Interviewer: The target is the primosomal protein N C-terminal domain-containing protein from Acidobacteriota bacterium, possibly one domain of it. Target sequence: MHYPPSTALANVIAQHAKLEEAARVATEIGKFLERLDAPEQRIKVLGPTPAPLARIEGRYRIQFLLKSISRARLHEVLRRLADECDRQGIPPQSVMIDMDPVSIM
The binder is a nanobody, numbered sequentially along the chain shown. Starting sequence: QVQLVESGGGLVQAGGSLRLSCTASGRTSSPYLMAWFRQAPGKEREFLATVFWIGGSTYYMDSVKGRFTISRDKGKNTVYLQMDSLKPEDTAVYYCTAVYVDDGPKQYWGQGTQVTVSS

This is the structural model for those sequences.
């Protein structure tokens, strides 16, 4: 690579009609991300932060922004995150993943 | 087990300001977030603003953005809502809420404080 490394981004949003459930999902995401990446620390995790909460249908949204110079690593972490959410019974609608988001609000 | 006590409500003329506060007690752990809601007569309870406890990030609904400011004092387990440029449509009971996640998710509510904005 002869240029500055490009940063891969992902926006992971915990969302739910009930605030405490959005917070629970966000907490589980945060715990998983700390556990998954801690040994190598190759993913920079920012958050949790609030996202637009009543944008559509009154859902509360809590977001994490994930940054990495390795797109492959980021995809692997996100796949494993999705698998962990499924294992814990977190509904798919409660976790939204957006690769290379255009707008981070 | 967690008790939330709001204060600072009252009667104020349009264009005026009020500062609400809410203190959480009964638990040694910190909340994950605290937030303000309001409920006008005959309306559903409406989310207004939130602050995350550790990082301090905030979010506001468009209806109050630029007029209301949420803040927290971590040492006092207290959240504030500074309400400026008040309008008659801000008349409502204002509720504080706190969410804790350290022993399963739990949301606690205060009893509310009345804010009345006269023309």
Where does it sit on the target?

Designer: On a mostly greasy patch with some charge at one edge. The target's helices offer L19, E20, A23, R24 and T27, its strands offer Y60 and I62, and a proline-rich loop runs from P48 to L53. The binder's CDR3 faces the helices: V99 meets L19 and E20, V101 meets A23 and T27, P105 lies against E20 and R24, and Q107 touches E20. CDR2 covers the loop, with F52 and Y59 making the broadest contacts. In CDR1, Y32 bridges A23 and P48, while L33 reaches L19. Framework residues F37 and F47 add contacts to Y60. Nothing here has been tested at the bench: the structures and the effects on binding alike are a model's predictions.

Interviewer: The first candidate carries two mutations, L to H at position 33 in CDR1 and T to S at position 58 in CDR2. What happens?

Designer: The predicted effect is negative, so the baseline stays as it is. Binder L33 rests on the target's L19, a purely greasy contact, and T58 only grazes P50. The model gives no reliable placement for either new side chain. Histidine is more polar than leucine, which probably suits L19 less well, but the two mutations came together and can't be separated.

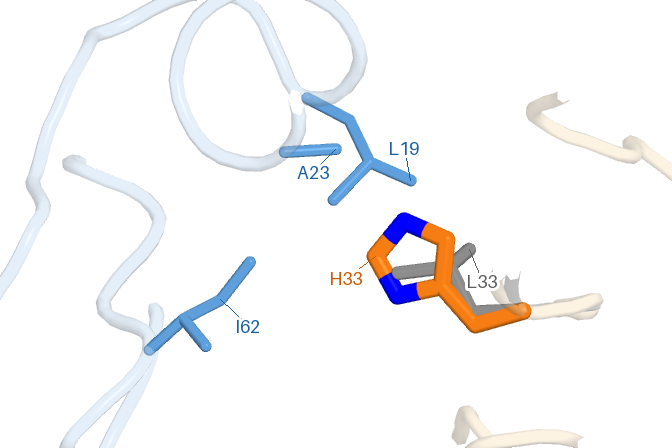
L33H laid onto the earlier design's pose, with the old side chain in gray, the new one in orange and target residues L19, A23 and I62 in blue. The close-ups each come from a single predicted structure, whose polar contacts are dashed; the description keeps to bonds found in a majority of the models.

Interviewer: Next, Y to F at position 32 in CDR1 together with V to F at position 99 in CDR3. How does the pair do?

Designer: It is predicted to bind more weakly, and the baseline is kept. Y32 touches the target's A23 and P48, and V99 touches L19 and E20. Where the two phenylalanines would settle is uncertain. One adds bulk at 99 and the other removes a hydroxyl at 32; the bulk may be the harder change to absorb, though this candidate can't show which mutation matters.

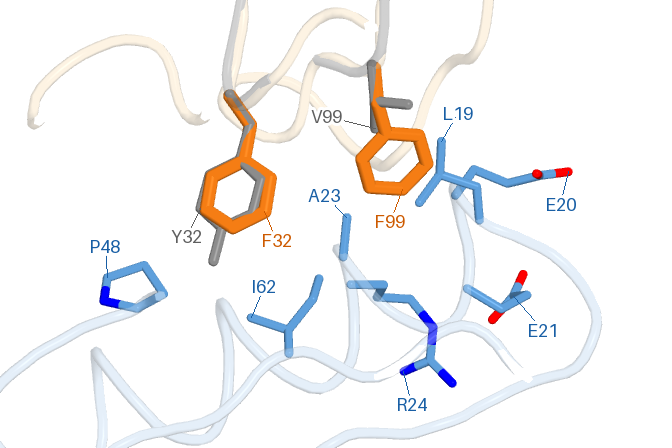
Y32F and V99F laid onto the earlier design's pose, near target residues L19, E20, A23, R24, P48 and I62.

Interviewer: What about S to N at position 57 in CDR2?

Designer: The modelled interface deteriorates, and the baseline doesn't move. Binder S57 is a small side chain against the target's T49. Asparagine is larger, and the model can't settle its contacts. Crowding beside T49 is a plausible reason, not an established one.

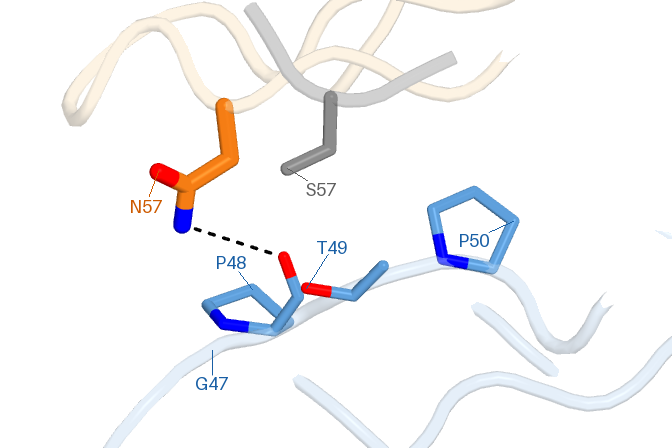
S57N beside target residues G47, P48, T49 and P50.

Interviewer: Now P to I at position 105 in CDR3?

Designer: This one is expected to hurt, so P105 stays in the baseline. The proline lies against E20 and R24 on the target's helix. Isoleucine is a flexible, greasy side chain facing two charged residues, and its contacts can't be read with confidence. That mismatch may contribute to the loss.

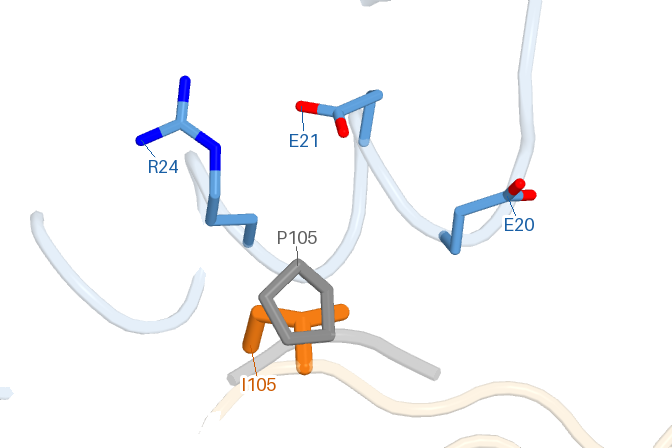
P105I beside target residues E20, E21 and R24.

Interviewer: And P to A at the same position?

Designer: Computed binding goes up, and A105 joins the baseline. Alanine keeps the contacts proline had, with the target's E20 and R24, so the contacts themselves don't explain the gain. A smaller side chain may simply fit more easily here.

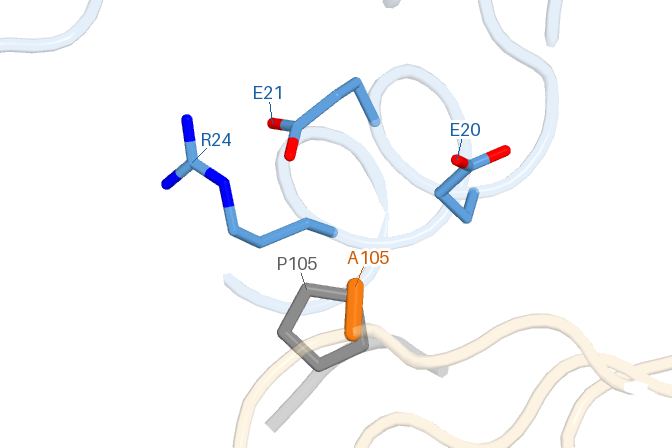
P105A beside target residues E20, E21 and R24.

Interviewer: With A105 in place, the next candidate has V to T at position 101 in CDR3. Does it matter?

Designer: Yes, the modelled interface improves, and T101 is carried forward. V101 packs against the target's A23 and T27. Threonine is close to valine in size and keeps both contacts, while adding a hydrogen bond to T27. That extra polar contact is the likely source of the predicted gain.

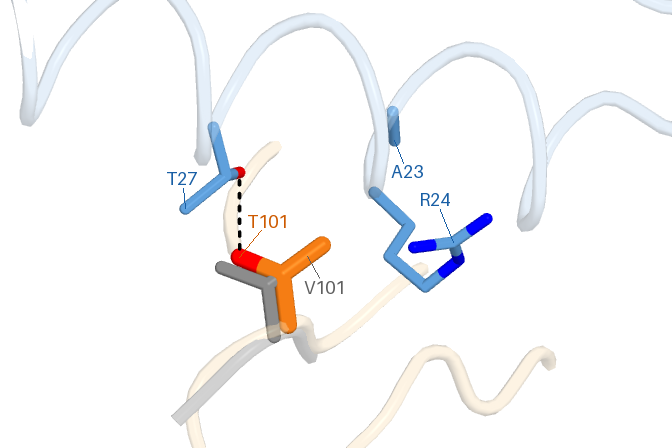
V101T beside target residues A23, R24 and T27.

Interviewer: Then Y to F at position 32 again, now paired with A to G at position 105. What does the model say?

Designer: It is predicted to bind much more weakly, so both changes are dropped. Y32 had been touching the target's A23 and P48, and A105 had been touching E20 and R24. Neither replacement gets a dependable position. Glycine has no side chain to cover E20 and R24, which may be part of the cost, but the pairing leaves the blame undivided.

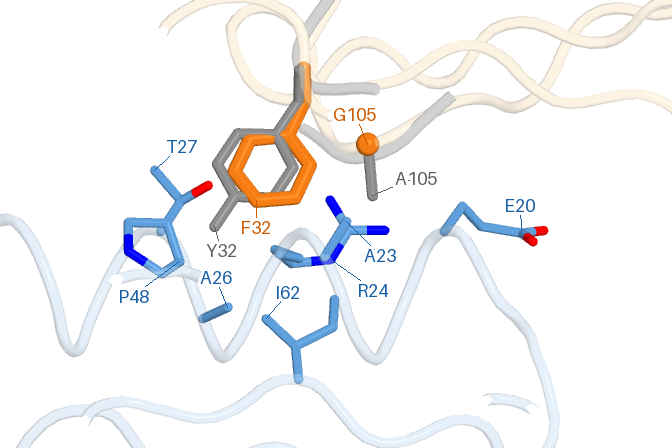
Y32F and A105G near target residues E20, A23, R24, A26, T27, P48 and I62.

Interviewer: How about A to R at position 105?

Designer: The predicted effect is strongly negative, and A105 remains. An arginine could in principle attract the target's E20, but it would also sit near R24, which carries the same positive charge. Its contacts are unresolved. Size and repulsion from R24 are both reasonable suspects.

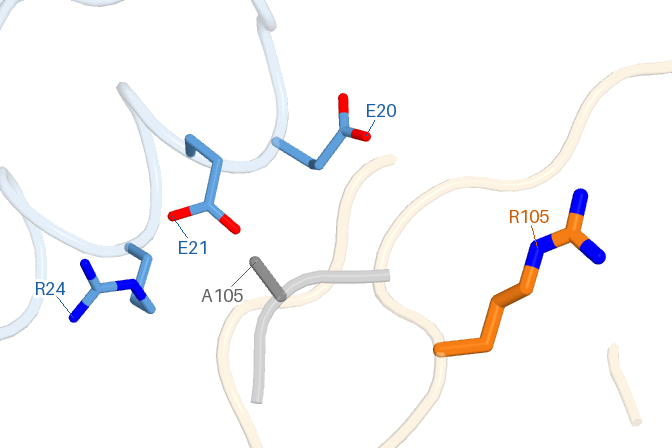
A105R laid onto the earlier design's pose, beside target residues E20, E21 and R24.

Interviewer: Next is Q to D at position 107, at the end of CDR3.

Designer: Computed binding goes down sharply, and the baseline keeps Q107. The glutamine is neutral and touches the target's E20. Aspartate brings a negative charge towards a residue that is already negative, so repulsion is the likely problem, even though the model gives no firm view of the new contact.

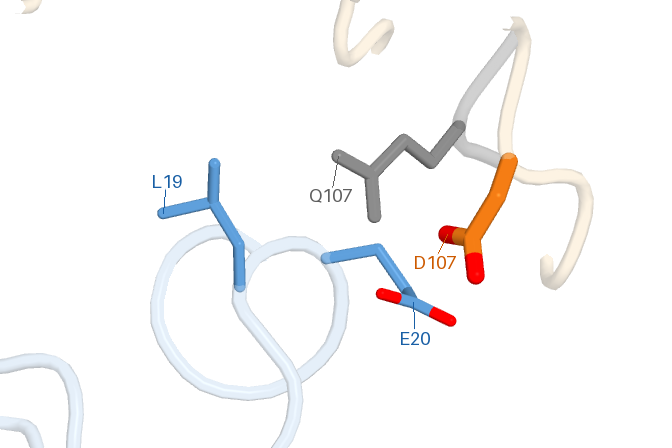
Q107D laid onto the earlier design's pose, beside target residues L19 and E20.

Interviewer: Position 101 comes up again, this time T to S. Is a hydroxyl enough?

Designer: Apparently not: the candidate is expected to hurt binding badly, and T101 stays. In the baseline, T101 packs on the target's A23 and T27 and hydrogen-bonds to T27. Serine keeps a hydroxyl but lacks threonine's methyl group, so lost packing is a fair inference. No trustworthy contacts are available for the serine.

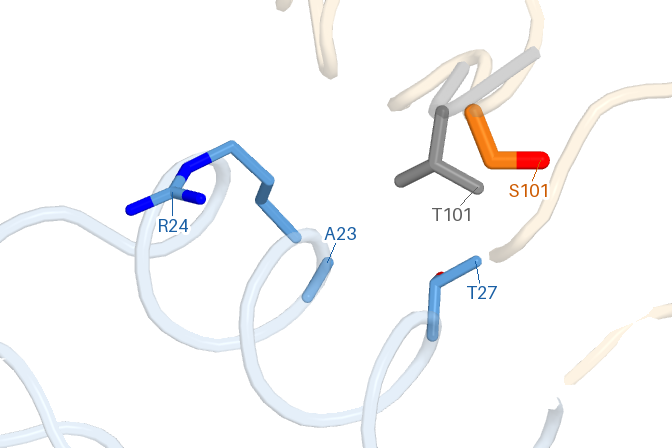
T101S laid onto the earlier design's pose, beside target residues A23, R24 and T27.

Interviewer: And Y to W at position 32 in CDR1?

Designer: The modelled interface deteriorates markedly, so Y32 is retained. The tyrosine spans the target's A23 and P48. Tryptophan is aromatic too, but bulkier, and the model can't place it with confidence. Too much bulk for this spot is the simplest reading.

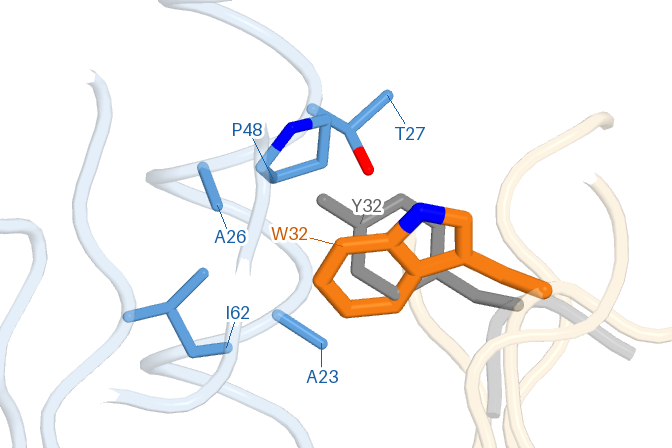
Y32W near target residues A23, A26, T27, P48 and I62.

Interviewer: Another tryptophan: F to W at position 52 in CDR2.

Designer: It is predicted to bind far more weakly, and the baseline still has F52. Here the contacts are readable. F52 touches the target's P48, T49, P50 and I62; W52 keeps all but T49. Elsewhere, binder Y59 picks up A51, while F47 loses Y60. The larger ring may disturb its surroundings, though these modest shifts don't fully account for so large a drop.

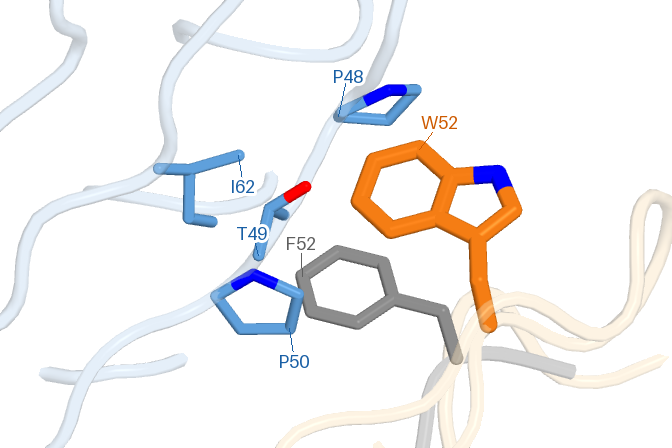
F52W beside target residues P48, T49, P50 and I62.

Interviewer: Now Y to L at position 59 in CDR2?

Designer: The predicted effect is positive, and L59 enters the baseline. In the current model Y59 touches only P50 on the target's loop. Leucine touches P50, A51 and P52. A compact, greasy side chain probably suits this proline-rich stretch better than a polar-tipped ring.

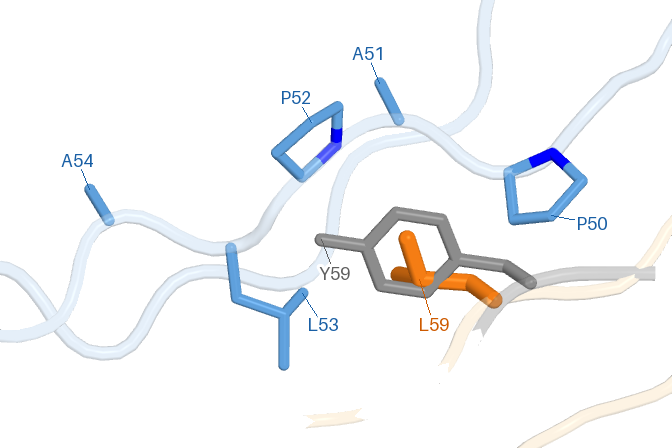
Y59L beside target residues P50, A51, P52, L53 and A54.

Interviewer: If greasy works there, what about L to M at position 59?

Designer: Computed binding goes down, so L59 is kept. Methionine holds on to the target's P50 and reaches A54, but gives up A51 and P52. Both side chains are hydrophobic, so greasiness alone isn't enough; the lost loop contacts are the likely cost.

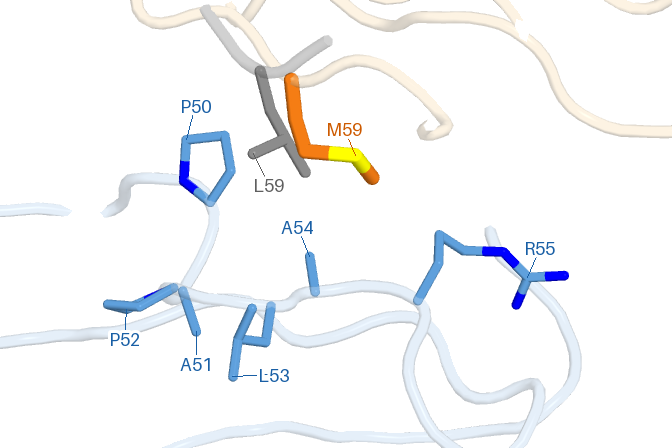
L59M near target residues P50, A51, P52, L53, A54 and R55.

Interviewer: The next candidate combines Y to F at position 32 with F to I at position 52. How does it fare?

Designer: It is predicted to bind more tightly, and both mutations move into the baseline. F32 keeps the target's A23 and P48 and adds I62. I52 holds T49 and P50 but lets go of P48 and I62, and binder F37 gains L19. An all-hydrocarbon ring at 32 plausibly suits A23 and I62, but the gain belongs to the pair, since neither mutation was tried alone.

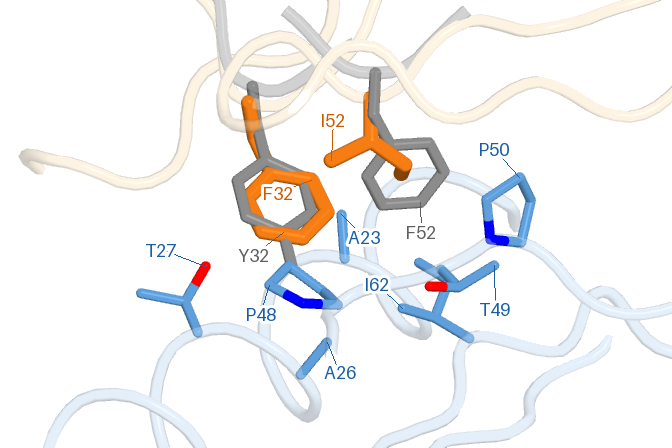
Y32F and F52I near target residues A23, A26, T27, P48, T49, P50 and I62.

Interviewer: And S to G at position 57 in CDR2?

Designer: The predicted effect is about neutral, so the baseline stays with S57. That serine packs on the target's T49, and its side chain hydrogen-bonds to the backbone of P48. Glycine loses the bond and only skims T49 and P50. Binder I52 regains I62, which may offset the loss.

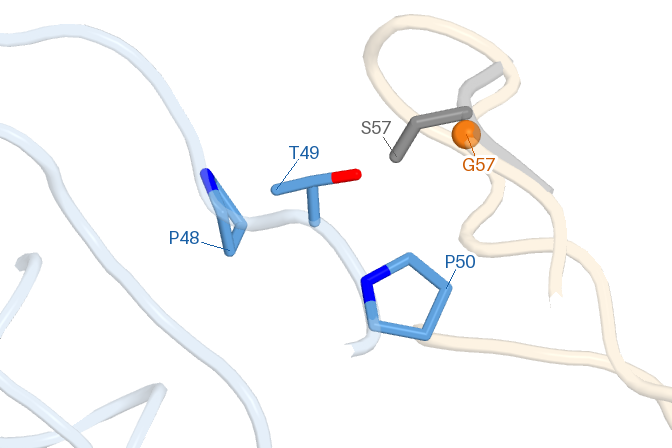
S57G beside target residues P48, T49 and P50.

Interviewer: That was the last candidate. Which design comes out on top?

Designer: The baseline with Y32F, F52I, Y59L, V101T and A105 in place of P105. It is predicted to bind far more tightly than the start, with a confidently modelled interface. Final sequence: QVQLVESGGGLVQAGGSLRLSCTASGRTSSPFLMAWFRQAPGKEREFLATVIWIGGSTLYMDSVKGRFTISRDKGKNTVYLQMDSLKPEDTAVYYCTAVYTDDGAKQYWGQGTQVTVSS

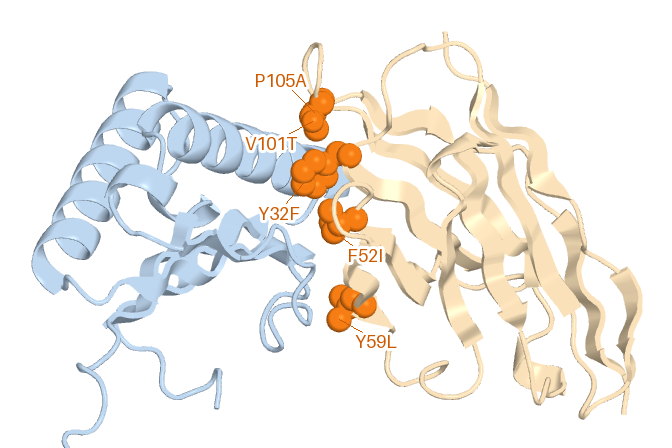
The whole final complex, with the target in pale blue, the binder in pale orange and the side chains that differ from the start as orange spheres.

Interviewer: So what does this target want from a binder?

Designer: The predictions favor a snug, mostly greasy surface with polar groups only where they have a partner.

Against the target's helices, position 101 wants threonine, which combines packing on A23 and T27 with a hydrogen bond; valine and serine each do worse. Position 105 favors small alanine beside E20 and R24. Proline, isoleucine and arginine all rank lower, and glycine failed only in a pair, so its own effect is open. At 107, keep a neutral glutamine near E20 and avoid a negative charge.

Between helix and loop, position 32 accepts phenylalanine when 52 is isoleucine, but it lost in two other pairings. Tryptophan is disfavored at both positions.

Along the proline-rich loop, position 59 wants leucine, ahead of tyrosine and methionine, to cover P50, A51 and P52. Position 57 should stay small: serine and glycine look equivalent, while asparagine is expected to hurt. Leucine at 33 and valine at 99 are sensible to keep against L19, though their replacements were tested only alongside other mutations.